Designing a minibinder against a DUF1289 domain-containing protein

Our target is a DUF1289 domain-containing protein from Comamonadaceae: MNAVRGEGAAVPDAPASIRDDADFDPMAARAVAARAVEVGDSESVPSPCTSVCRIHEGSGLCRGCFRTLAEIAQWSRMDDPGKRRVWACIARRIEEATAP

Our starting binder is: GPKPYENLSKSELKKEAEKIAKKIAKGDEKAIDELKELKEVVSKNGYSKAAIASVFWNAFRKNGVSDEKAAEIIVQVM

A model of the two together, with the target as the first chain:
Amino acid sequence: MNAVRGEGAAVPDAPASIRDDADFDPMAARAVAARAVEVGDSESVPSPCTSVCRIHEGSGLCRGCFRTLAEIAQWSRMDDPGKRRVWACIARRIEEATAP
Amino acid sequence: GPKPYENLSKSELKKEAEKIAKKIAKGDEKAIDELKELKEVVSKNGYSKAAIASVFWNAFRKNGVSDEKAAEIIVQVM
């Protein structure tokens, strides 16, 4: 059965990992992950937004903050536990992208 | 009537997306329907959802639409 998420019913190619993107910067990614650790200790949950976010075409993740578009769209409507879950996802995605 | 989006190159897709994003930034509510039409046509031309989303995202950012608003519209359109 073909994937039906898009028109045309085509089976998509496996998404390219952000780790394989020519513009991927592991040092910048680890800086975002370090922020995720600090957020765990903070009383308020800061936005992960950077002023320069671009969507990686293969993975659908923002190159700057590692969120999906749905996470970006919903951020202001999330309660604090929801926001912390997004930060945890960000940290996990970076760990996967930078793993040996 | 609506324009045909036949056989758009990546460059032409970017130009069309930017035209629509400018309208949306000015509050033209009909322009969201134009974006839906563009998405439908280029999907049939083989563009992946992620590629389309990336082009629309960049168009909104270039035209001053906030990240949250841009993401909300793209999720709605896709």

Every structure and binding outcome here is computed, and none is measured.

1. Assuming the binder acquires I74L, we predict a less stable complex than with the template, our best design so far, which for now is the starting binder. In binder helix 4, I74 rests against target L69. Leucine is just as hydrophobic, yet leaves no reliably placed complex, so side-chain shape may matter here. We keep isoleucine.

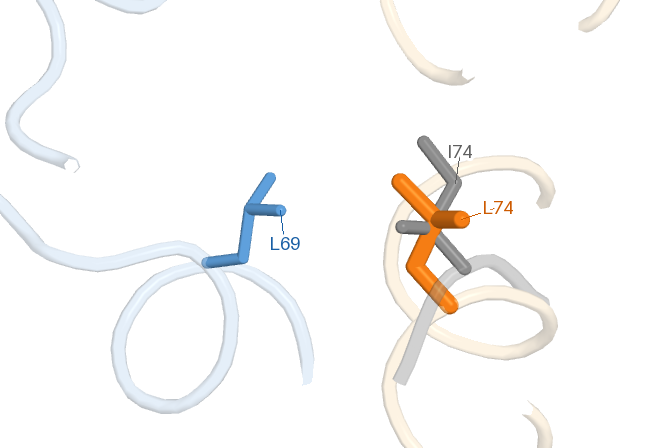
I74L beside target L69, with the old side chain gray, the new one orange and target residues blue. Throughout, dashed lines are the polar contacts of just the one model drawn; the discussion ignores those that don't recur across predictions.

2. Carrying E40K, E72V and V75I, the binder is expected to bind more weakly than the template. Binder E40 has no consistent partner, E72 grazes target A73 and R77, and binder V75 leans on target L69. The variant's position is uncertain, and we cannot single out one swap. All three are dropped.

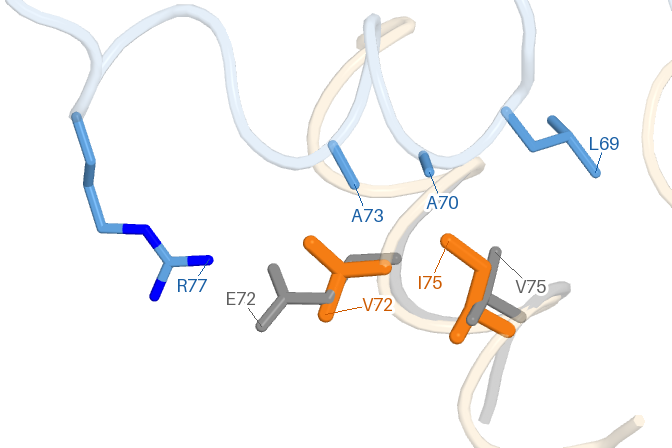
V75I and E72V with target L69, A70, A73 and R77.

3. In our calculations, W57F is predicted to strengthen binding. The tryptophan, in binder helix 3, hydrogen-bonds to the backbone of target C53 and lies against C53, I55, L69 and I72. Phenylalanine gives up that bond and retains C53 and L69. Lost contacts do not explain a gain, though a smaller ring may fit this hydrophobic patch more easily. This becomes the template.

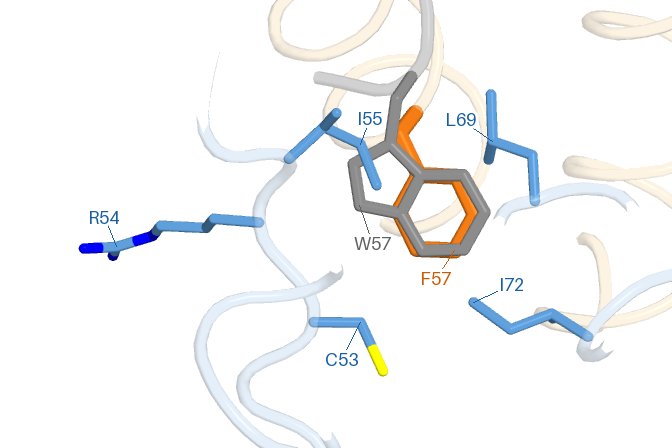
W57F among target C53, I55, L69 and I72.

4. The predicted effect of A50I with A71P on binding is strongly negative. Binder A50 only brushes target H56 and E57, while binder A71 nestles against target L69, I72 and A73. No convincing arrangement emerges for the variant. Proline may distort helix 4, but the swaps are not separated. The template stands.

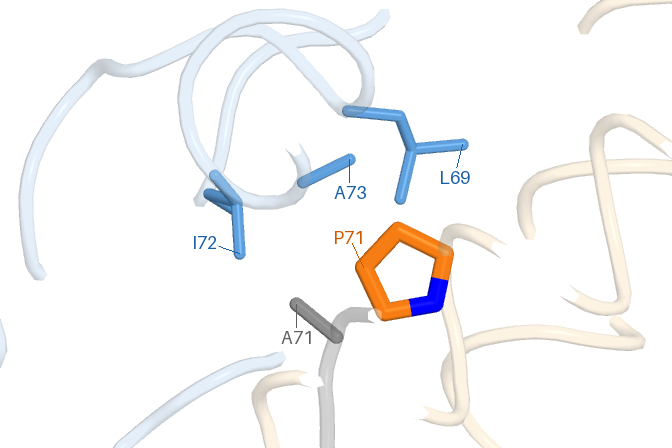
A71P facing target L69, I72 and A73.

5. The modelled outcome of A71G, E72L and I74D is a greatly destabilized complex. In the template, binder A71 and I74 both touch target L69, and binder E72 forms a salt bridge with target R77. The variant cannot be placed with confidence. Losing that bridge or putting a charge beside a leucine could each be costly. We keep none of these swaps.

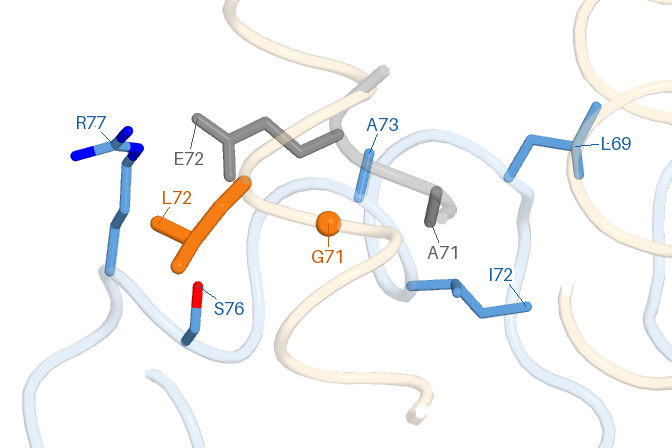
A71G and E72L with target L69, I72, A73, S76 and R77.

6. We check A71L in silico, and it looks like a major downgrade. Alanine fits against target L69, I72 and A73, whereas leucine yields no dependable binding geometry. Since this swap comes alone, we can infer that there is little room where these helices meet. The template is unchanged.

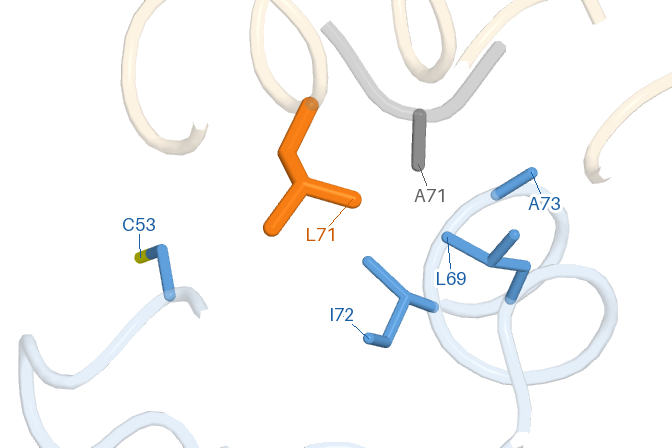
A71L near target C53, L69, I72 and A73.

7. If the binder acquires F57Y, A71G and E72Y, the complex is predicted to be less stable. The swaps add a hydroxyl to the ring touching target C53 and L69, remove a methyl beside target I72, and take away the charge paired with target R77. With the new contacts uncertain, the cause stays open, and we retain the template.

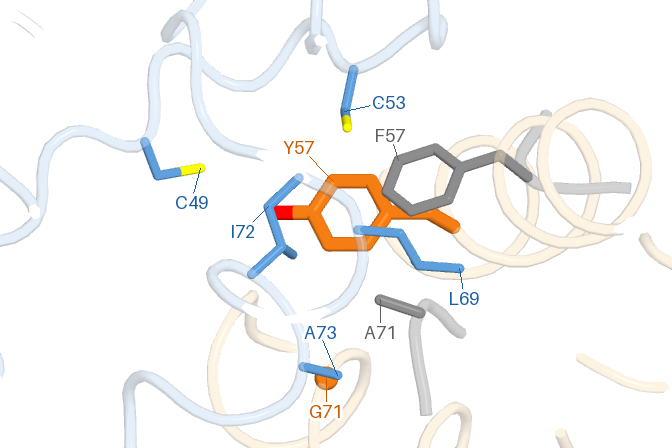
F57Y and A71G with target C49, C53, L69, I72 and A73.

8. Carrying K39R and A71G, the design is expected to bind more strongly than the template. Binder position 39 has no lasting target contact before or after, and glycine only skims target L69, I72 and A73. Elsewhere, binder A50, S54 and F57 gain contacts with target I55, R54 and I72, respectively, while binder E68 loses a hydrogen bond to target S76. Perhaps glycine lets the binder settle differently, though neither swap is isolated. Both go forward.

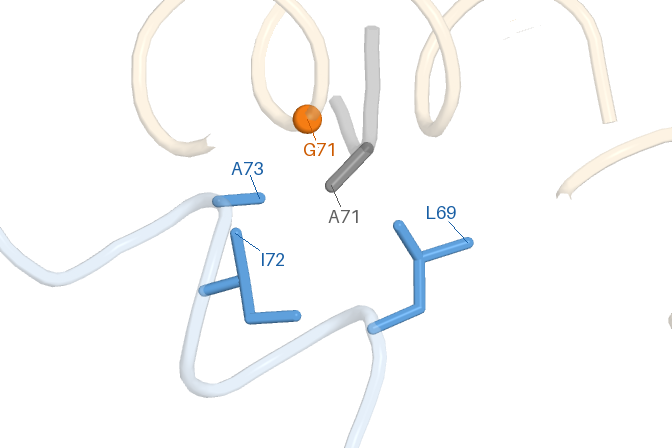
A71G opposite target L69, I72 and A73.

9. In our calculations, A53P is predicted to weaken binding sharply. Binder A53 lightly touches target I55, and proline adds only a glancing contact with target L69. That hardly explains the loss; more likely, proline disturbs the backbone hydrogen bonding of helix 3. We discard it.

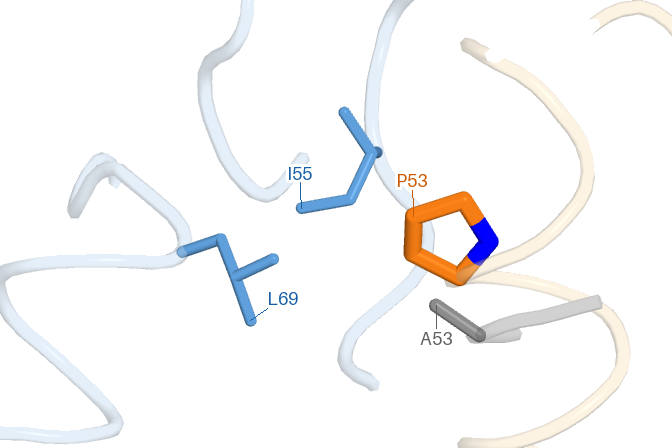
A53P beside target I55 and L69.

10. The computed effect of F57I, E68A and I74L on binding is heavily negative. In the template, binder F57 and I74 share target L69. Binder E68 hydrogen-bonds to target S47, forms a salt bridge with target R67, and lies against target I72 and W75. Alanine cannot supply those polar bonds, and I74L has already fared poorly alone, so several losses may add up. No clear binding position remains, and the template stays.

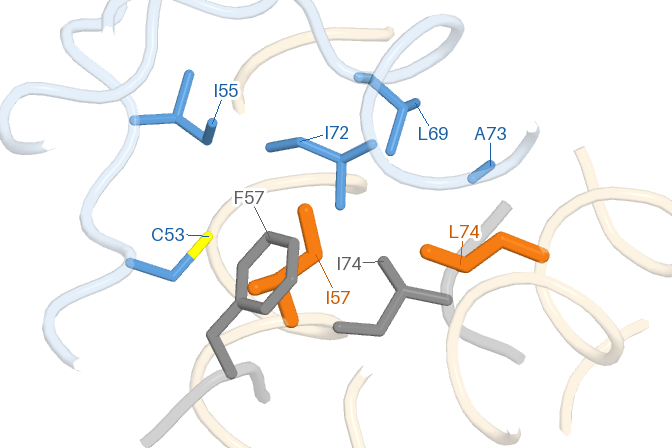
F57I and I74L with target C53, I55, L69, I72 and A73.

11. For R61Y, E72A and I74K, the predicted outcome is a much less stable complex. Binder R61 hydrogen-bonds to the backbone of target S51 and C53, and binder E72 to target S76. Both side chains are replaced, and lysine brings a charge toward target L69. The variant has no trustworthy placement to tell us which matters most, and we set it aside.

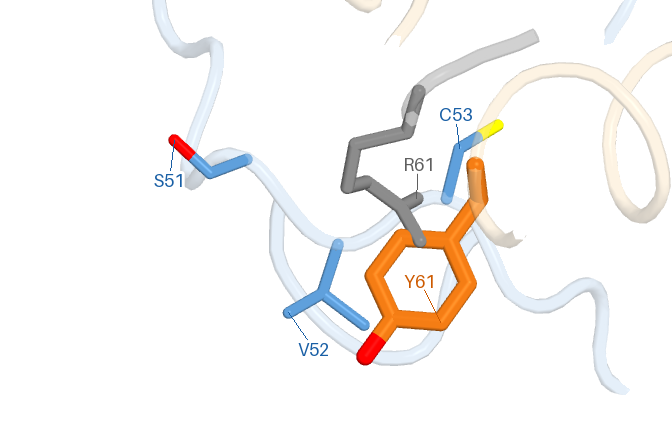
R61Y alongside target S51, V52 and C53.

12. Checked in silico, F57E looks like a large downgrade. The phenylalanine sits among target C53, I55, L69 and I72; with glutamate, the binder finds no well-defined seat. Burying a carboxylate in that nonpolar patch would presumably strip away its water with little in return. Phenylalanine stays.

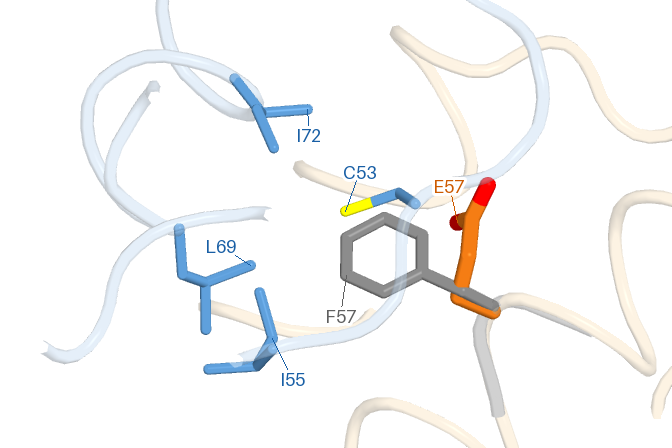
F57E laid onto the earlier design's pose, with target C53, I55, L69 and I72.

13. Assuming the binder acquires A53I, we predict a more stable complex. Where alanine scarcely reaches target I55, isoleucine packs against both I55 and L69. Unlike proline, it adds hydrophobic bulk while keeping the backbone amide hydrogen, and it seems to fill spare room. This is our new template.

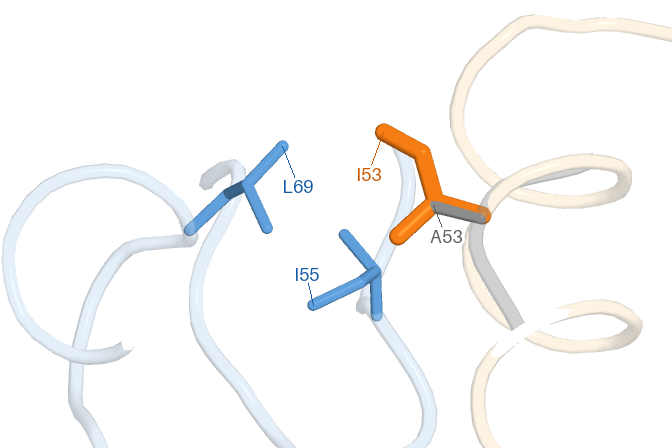
A53I beside target I55 and L69.

14. Carrying N58E, R61N and D67V, the design is predicted to be a stronger binder than the template. Binder position 58 gains a faint contact with target V52. Binder N61 preserves the hydrogen bond to the backbone of target S51 and rests on V52. Binder V67 keeps the aspartate's contact with target C49 and adds C53, so a nonpolar group may suit these cysteines. The credit belongs to the set, and all three go forward.

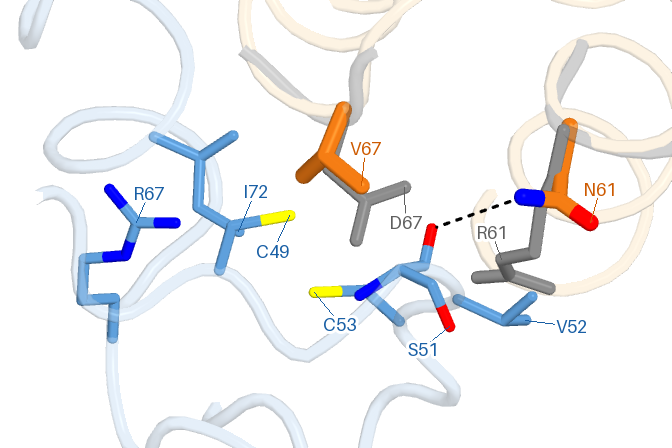
D67V and R61N with target C49, S51, V52 and C53.

15. The modelled effect of E68F on binding is strongly negative. The glutamate's hydrogen bond to target S47, salt bridge with R67 and contact with W75 give way to a ring lying on target A73 and S76. Binder E72 also loses touch with target A73. Apparently the new packing cannot replace the polar bonds. We keep glutamate.

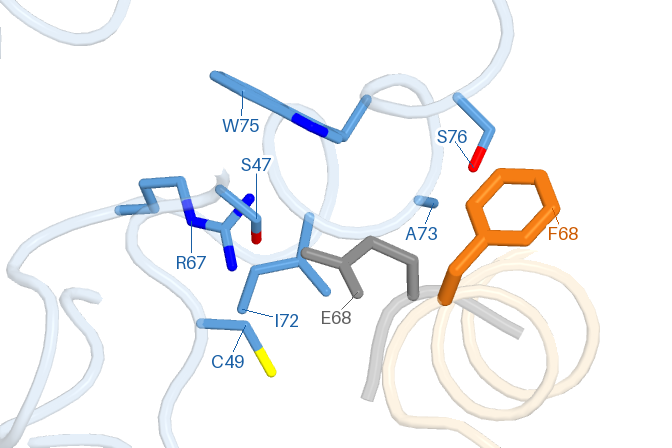
E68F with target S47, R67, A73, W75 and S76.

16. The predicted outcome of E68R is a severely destabilized complex. Arginine touches target S76 but loses the links to target S47, R67 and W75, and R67 may repel it. Together with the phenylalanine result, this suggests that the site prefers an acid. The template stands.

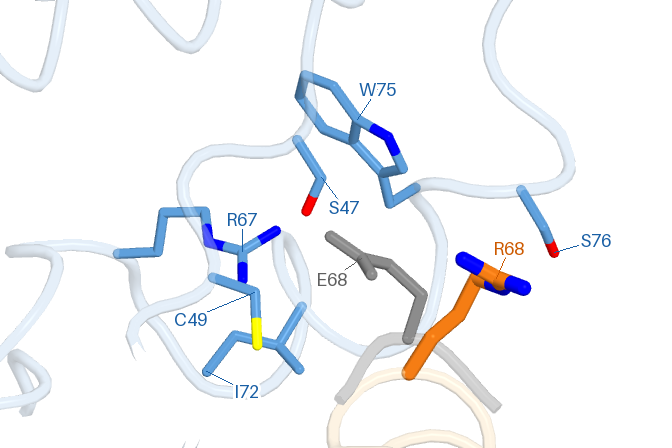
E68R with target S47, R67, W75 and S76.

Our best overall is design 14, predicted to bind far better than the start. It carries K39R, A53I, W57F, N58E, R61N, D67V and A71G: GPKPYENLSKSELKKEAEKIAKKIAKGDEKAIDELKELREVVSKNGYSKAAIISVFFEAFNKNGVSVEKAGEIIVQVM

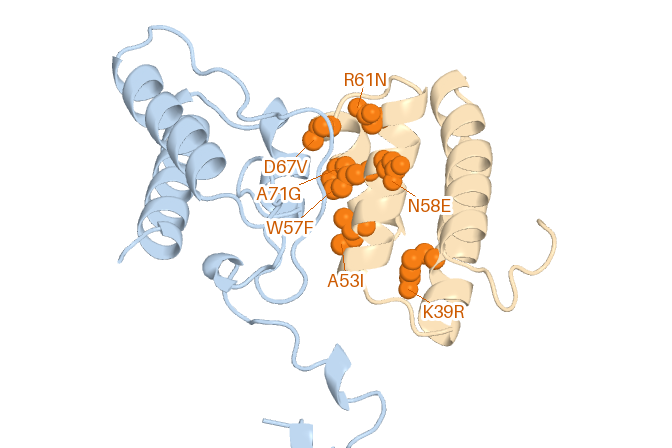
The final complex, with the target pale blue, the binder pale orange and side chains that differ from the start as orange spheres.

So what does this target want? The predictions favor hydrophobic cover over target C53, I55, L69 and I72, supplied by binder I53, F57, I74 and V75. Phenylalanine is preferred to tryptophan at binder position 57, and isoleucine to alanine at 53 and to leucine at 74. Position 71 is best kept small.

Around that core, they favor glutamate at binder position 68, paired with target S47 and R67. The best design also has polar S54 and N61 hydrogen-bonding to the target's loop backbone, and nonpolar V67 against its cysteines, although none of these is tested alone. The predictions argue against proline in the contact helices, bulk at 71, negative charge at 57, and an aromatic or positive side chain at 68.